A binder for this site has a mixed surface to satisfy. Nonpolar side chains on the target's helices and strands lie among acidic and basic ones, so covering the greasy parts risks cutting a charge off from water without giving it a partner. The target is an ABM domain-containing protein from Rhodopseudomonas, and the design is a 90-residue minibinder.

Target: METDQARAIHLKLRCRGPDGQDLIDYLREAAPFYQELPGVTIRLLRNVERPGEFVEIVEYATREAFDADQIRIAEDQQMLKLLGRWRALLTDPPVVEHYEDISTSIG

Starting binder: NEEEKELKKIIEFLEKIIENEYFSEQLKEAAKKLIEFLKKHIDDVEEFLKKIIKKYPAKERRRFYYRTALKLKRKGDNVKSLFERLIASL

Folding the sequences together gives this model.
């Protein structure tokens, strides 16, 4: 079965501290674990005008990878431990949105 | 009894989604609506679960429940009809 619709999660984050260095340090440590699941890539964008604000992007090469990671996020004990550390770095609840990648529709 | 345990696992799984801030608010709301449907229609749901348990391993079943919640998020209304269509497509 072709389950190939690439997807992404966008998380808008407000971090503790003046420049969000703790989030950068966290992801340097955690991203290898996130990416152990095939087809998962992490990107981090920092707001140039408000340096403590970020967009974390989790990219999934296929729908199958996205579905598998949704289950891991909900139930994997090591992931839940990491997400607890991640949440403690934030001053506010993140804004989380799910996207499908339709870049092929535009060439 | 097996289907009763499965129903508890489904609700527990949906509650994990609701409690997890890595999920969108729209998905959490859909999960809440699905929980309400499951609790209102226990007998019908357990009859469906008897069939699902015999047919599919646990990973496939969890993906089904997650996809049901996701579809409900997009449509936001008739949980029973959506659930029946998803089962028929398996």
């Amino acid at each position: 079965m072709e389950t190939d619709q690439a997807r992404a999660i966008h998380l808008k984050l407000r971090c503790r501290g003046p420049d969000g260095q703790d989030l950068i340090d966290y992801l340097r440590e955690a991203a290898p674990f996130y990416q152990e699941l095939p087809g998962v890539t992490i990107r981090l964008l920092r707001n140039v005008e408000r340096p403590g604000e970020f967009v974390e992007i989790v990219e999934y090469a296929t729908r199958e990878a996205f579905d598998a990671d949704q289950i891991r996020i909900a139930e994997d004990q090591q992931m839940l431990k990491l997400l607890g550390r991640w949440r403690a770095l934030l001053t506010d609840p993140p804004v989380v949105e799910h996207y499908e990648d339709i870049s092929t529709s535009i060439g | 009894n097996e289907e009763e345990k499965e129903l508890k696992k489904i609700i527990e799984f949906l509650e994990k989604i609701i409690e997890n801030e890595y999920f969108s608010e729209q998905l959490k709301e859909a999960a809440k609506k699905l929980i309400e449907f499951l609790k209102k229609h226990i007998d019908d749901v357990e009859e469906f679960l008897k069939k699902i348990i015999k047919k599919y391993p646990a990973k496939e079943r969890r993906r089904f429940y997650y996809r049901t919640a996701l579809k409900l998020k997009r449509k936001g209304d008739n949980v029973k009809s959506l659930f029946e269509r998803l089962i028929a497509s398996l």

All structures here are computer predictions, and every outcome is calculated from the modelled interface rather than measured.

## Variant 1: Arg63 to Val

Introduced into the binder's fourth helix, Arg63 to Val improves the predicted affinity. Arginine packs against the target's Ile71, whereas valine only grazes Ile71 and Asp67. The benefit may come through neighbours given more room: binder Phe13 and Arg62 now reach Ile71, and Lys16 forms a salt bridge with target Glu75. The edit is kept.

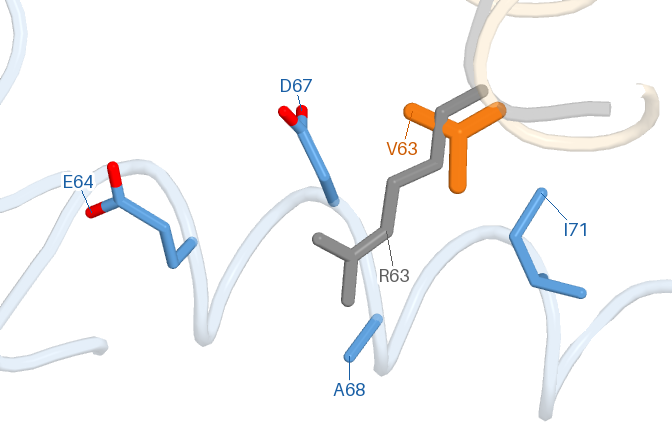
Arg63 to Val, with the old side chain gray, the new one orange, and target residues including Asp67 and Ile71 blue. Here and below, any dashes link polar atoms that lie close in one sampled model; a bond that most other predictions lack is treated as absent in the text.

## Variant 2: Phe23 to Tyr

Phe23 to Tyr, in the binding loop, has an essentially neutral influence on predicted binding. Both rings lie against the target's Gln70, Ile73 and Ala74. The added hydroxyl hydrogen-bonds to the backbone of Gln70 and Ala74, but binder Tyr66 loses its hydrogen bond to Gln70, perhaps cancelling the gain. Phenylalanine stays.

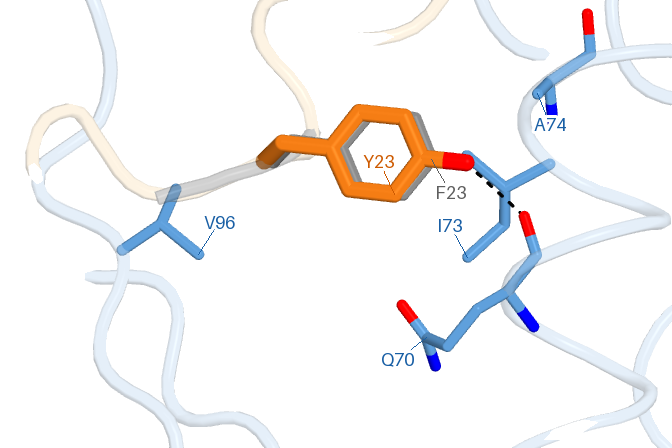
Phe23 to Tyr beside target Gln70, Ile73 and Ala74.

## Variant 3: Leu27 to Trp

Once Leu27 to Trp is introduced in the second helix, the modelled interaction weakens. Leucine just brushes the target's Gln70 and His98. The tryptophan variant cannot be placed reliably on the target, so crowding by the large ring is only a guess. Leucine remains.

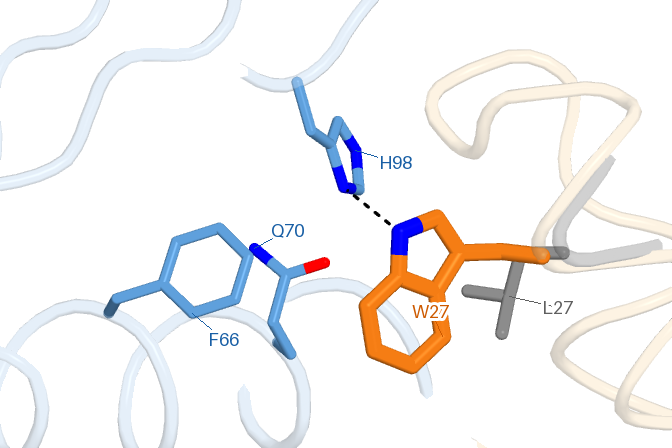
Leu27 to Trp near target Phe66, Gln70 and His98.

## Variant 4: Tyr22 to Ile

Against the target, Tyr22 to Ile makes for a much worse predicted binder. This loop tyrosine nestles among the target's Leu11, Val58, Ile73, Leu83 and Trp86 and hydrogen-bonds to Glu56. Isoleucine yields no dependable model of the complex; plausibly it is too short for the pocket, and it offers the acid no partner. It is discarded.

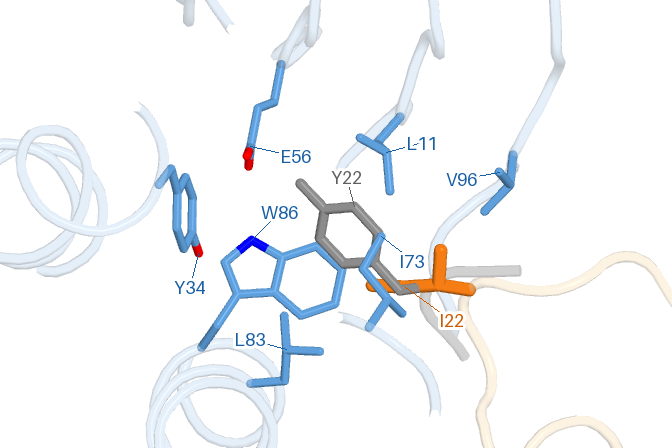
Tyr22 to Ile with target Leu11, Glu56, Ile73, Leu83 and Trp86.

## Variant 5: Val63 to Trp

Placed in the binder, Val63 to Trp compromises the computed affinity. Tryptophan covers the target's Asp67, Ala68 and Ile71 more fully than valine does, and binder Lys73 gains a hydrogen bond to target His98. However, binder Arg62 leaves Ile71, Tyr66 leaves target Phe66, and binder Arg74 approaches the like-charged target Arg7. Bulk here seems to displace other contacts, and valine stays.

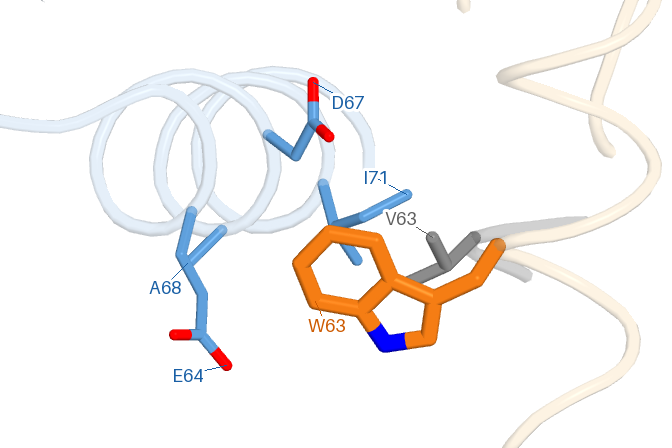
Val63 to Trp beside target Asp67, Ala68 and Ile71.

## Variant 6: Ile10 to Ala

Ile10 to Ala, in the binder's first helix, favors predicted binding. Neither residue makes lasting contact with the target, so the effect is presumably indirect. Binder Lys16 now packs against target Glu75 and Val63 against target Ile71, although Tyr66 gives up its hydrogen bond to target Gln70. Alanine is carried forward.

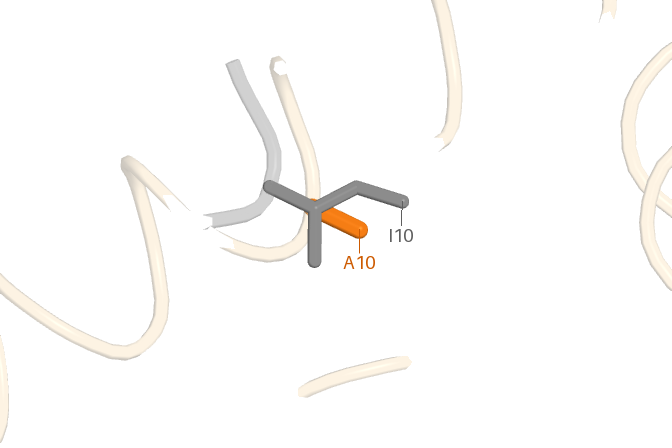
Ile10 to Ala, with no target residue near enough to draw.

## Variant 7: Leu70 to Glu

Once Leu70 to Glu is introduced in the fourth helix, the predicted interaction strengthens. Leucine makes only glancing contact with the target's Arg63, Phe66 and His98. Glutamate forms salt bridges with target Arg7 and Arg63, which suggests that this basic patch is better met by a charge than by hydrocarbon. This becomes the best design so far.

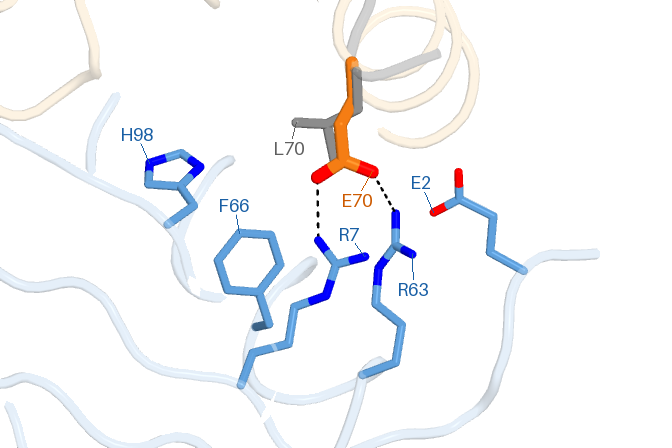
Leu70 to Glu near target Arg7, Arg63, Phe66 and His98.

## Variant 8: Ser24 to Ala

Against the target, Ser24 to Ala leaves the binder's predicted strength about unchanged. Serine in this loop rests on the target's Val96; alanine does too, and also touches His98. The hydroxyl appears dispensable, but with no clear gain, serine is retained.

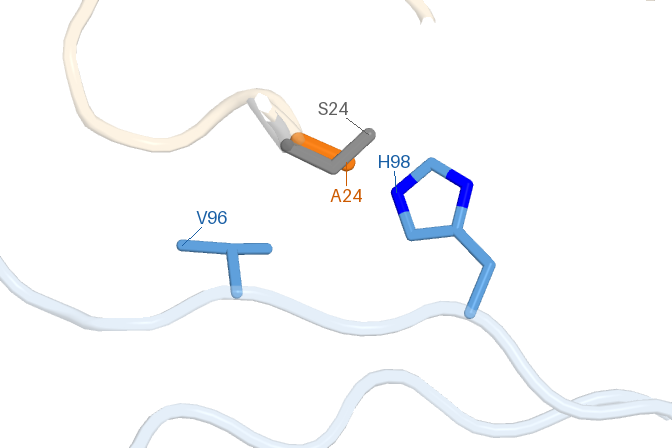
Ser24 to Ala beside target Val96 and His98.

## Variant 9: Ser24 to Val

Introduced into the binder, Ser24 to Val lowers the expected affinity. Valine loses the contact with target Val96. Binder Glu21 also leaves target Pro94, Tyr22 loses its hydrogen bond to target Glu56, and Val63 slips off target Ile71. A branched side chain probably shifts a loop that accommodates serine or alanine. Serine stays.

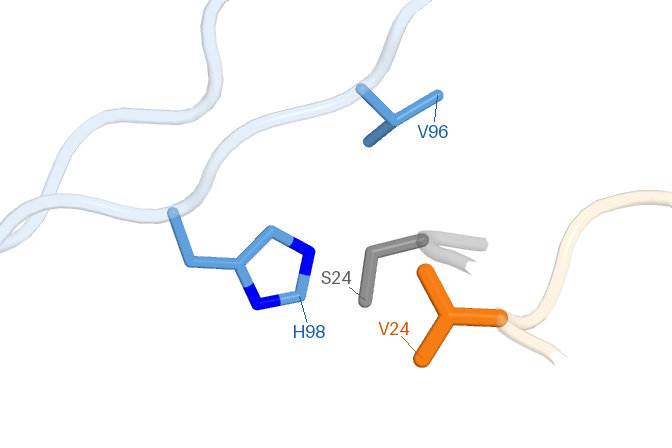
Ser24 to Val near target Val96 and His98.

## Variant 10: Tyr66 to Gly

Tyr66 to Gly, in the binder's fourth helix, strongly disfavors predicted binding. Tyrosine packs against the target's Phe66 and Gln70, while glycine holds no steady contact. Losing the ring likely leaves a gap, and glycine may also loosen the helix. The edit is dropped.

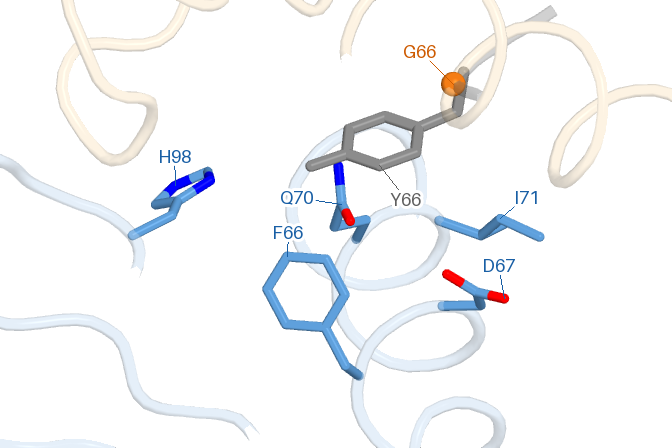
Tyr66 to Gly beside target Phe66, Asp67 and Gln70.

## Variant 11: Tyr22 to Arg

Once Tyr22 to Arg is introduced, the modelled interaction persists largely unaltered. Arginine keeps contact with the target's Leu11, Ile73, Leu83 and Trp86, loses Val58, and replaces the hydrogen bond to Glu56 with a salt bridge. Taken with the isoleucine result, this suggests that reach and a suitable polar tip matter more than aromaticity. Tyrosine remains.

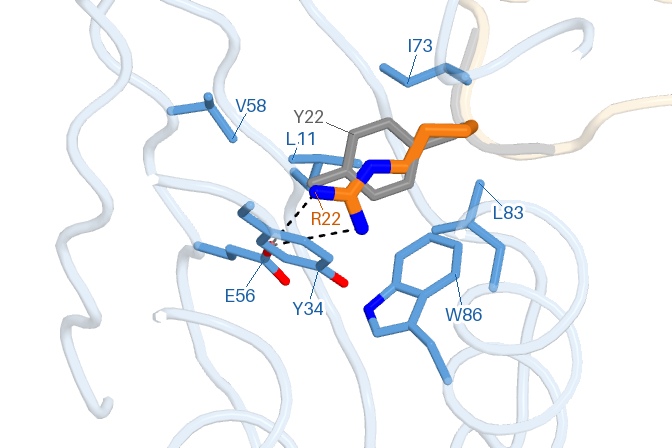
Tyr22 to Arg among target Leu11, Glu56, Ile73, Leu83 and Trp86.

## Variant 12: Tyr66 to Lys

Against the target, Tyr66 to Lys makes for a far poorer predicted binder. No trustworthy bound arrangement emerges, so lysine's contacts are unknown. Since glycine also fares badly, the likely common cause is the loss of a broad ring against target Phe66 and Gln70. Tyrosine stays.

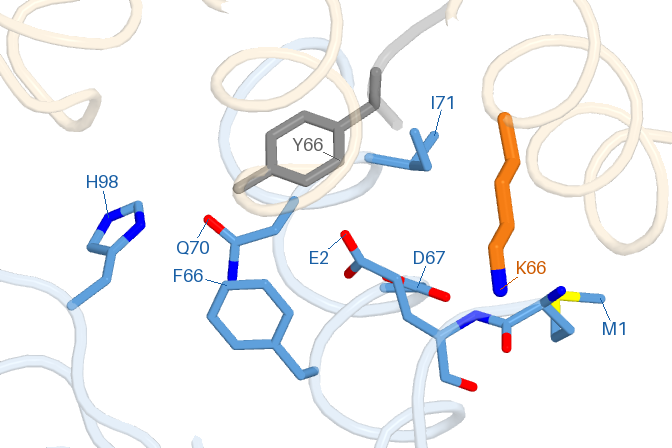
Tyr66 to Lys, laid onto the earlier design's pose, near target Phe66 and Gln70.

## Variant 13: Phe13 to Val

Introduced into the binder's first helix, Phe13 to Val severely compromises the computed affinity. Phenylalanine lies against the target's Ile71 and Glu75, while valine only skims Glu75. Binder Tyr66 moves from target Phe66 and Gln70 to Ile71, Ala74 and Glu75, as if filling the vacancy, and binder Arg62 stops packing on Glu75. One missing ring thus seems to disturb two patches. The edit is not kept.

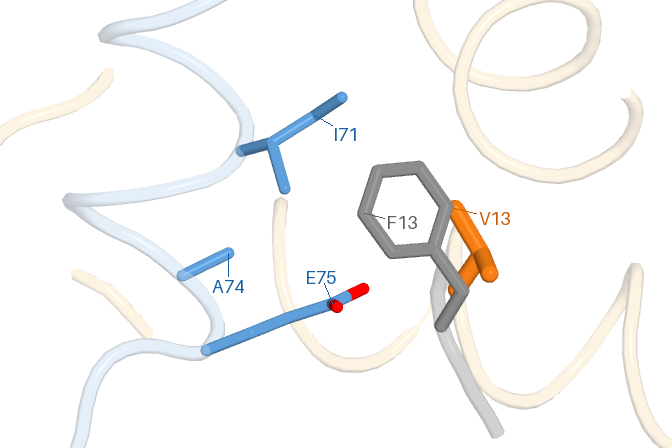
Phe13 to Val beside target Ile71, Ala74 and Glu75.

## Variant 14: Glu21 to Asp, Arg62 to Lys, Asn78 to Ser

Together, Glu21 to Asp, Arg62 to Lys and Asn78 to Ser favor predicted binding. In the loop, Asp21 retains the packing on target Arg87 and Pro94 and the salt bridge to Arg87. Lys62 likewise retains the packing on target Ile71 and Glu75 and the bridge to Glu75. Position 78 has no steady target contact either way. These contacts do not explain the gain, and no single edit can be credited. All three are carried forward.

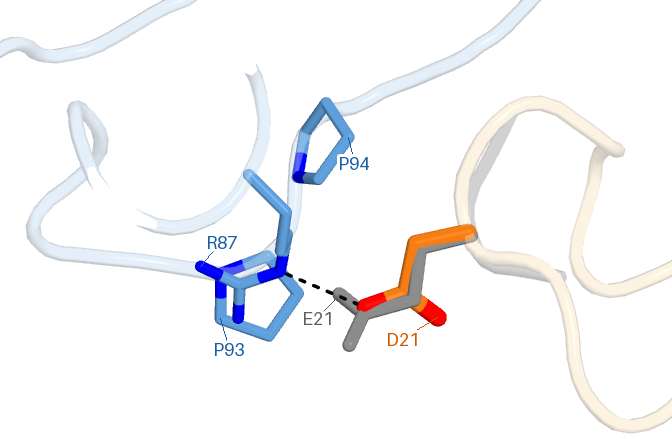
Glu21 to Asp beside target Arg87, Pro93 and Pro94.

## Variant 15: Phe13 to Asn, Tyr22 to Lys, Arg74 to Asp

Once Phe13 to Asn, Tyr22 to Lys and Arg74 to Asp are introduced, the predicted interaction weakens sharply, and the binder's placement becomes uncertain. The first two remove rings from the target's Ile71 patch and Glu56 pocket, while Arg74 only grazes target Met1. Earlier variants make the lost rings plausible causes, but the effects cannot be separated. None is kept.

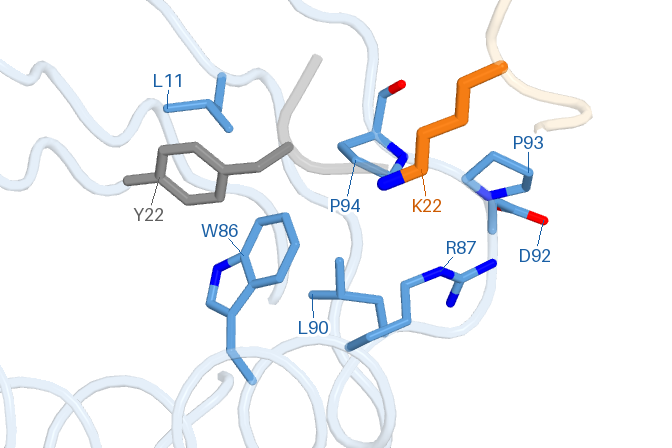
Tyr22 to Lys, laid onto the earlier design's pose, with target Leu11, Trp86 and Arg87.

## Variant 16: Glu70 to Gln

Against the target, Glu70 to Gln makes for a worse predicted binder. The neutral amide loses both salt bridges, to target Arg7 and Arg63, and only brushes Phe66, Gln70 and His98. Binder Tyr66 gains contact with target Asp67, but Lys16, Lys62 and Val63 each lose some packing. Because glutamine resembles glutamate in size, and uncharged leucine also does less well, charge is the likely advantage. Glutamate stays.

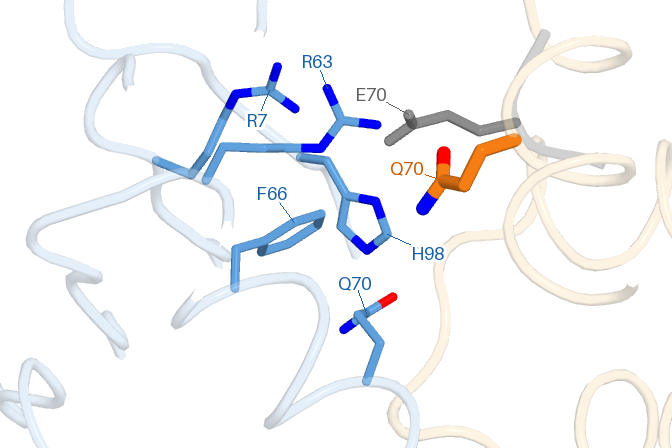
Glu70 to Gln near target Arg7, Arg63, Phe66 and His98.

## The resulting design

The best design overall is variant 14, which carries Ile10 to Ala, Glu21 to Asp, Arg62 to Lys, Arg63 to Val, Leu70 to Glu and Asn78 to Ser. It is predicted to bind far better than the starting design, with a confidently modelled interface.

Final binder: NEEEKELKKAIEFLEKIIENDYFSEQLKEAAKKLIEFLKKHIDDVEEFLKKIIKKYPAKERKVFYYRTAEKLKRKGDSVKSLFERLIASL

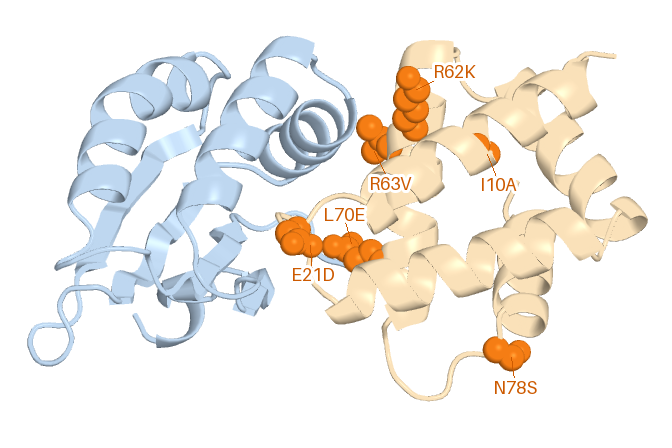
The final complex, with the target pale blue, the binder pale orange, and side chains that differ from the start as orange spheres.

## What this target asks of a binder

The predictions favor an interface carried by three large binder side chains. Position 22 needs length and a tip that pairs with target Glu56, as tyrosine and arginine provide. Phe13 covers target Ile71 and Glu75, and Tyr66 covers target Phe66 and Gln70. A further ring at position 23, either phenylalanine or tyrosine, lies against target Ile73 and Ala74.

Around these, the models favor complementary charges, most clearly an acid at binder position 70 facing target Arg7 and Arg63. The final model also pairs binder Asp21 with target Arg87, Lys16 and Lys62 with target Glu75, and Arg67 with target Asp67, though none of these charges is tested by removal.

Small residues are favored at binder positions 10, 24 and 63. The predictions argue against branching at 24, tryptophan at 27 or 63, a short nonpolar residue at 22, neutralizing 70, and giving up the rings at 13 and 66.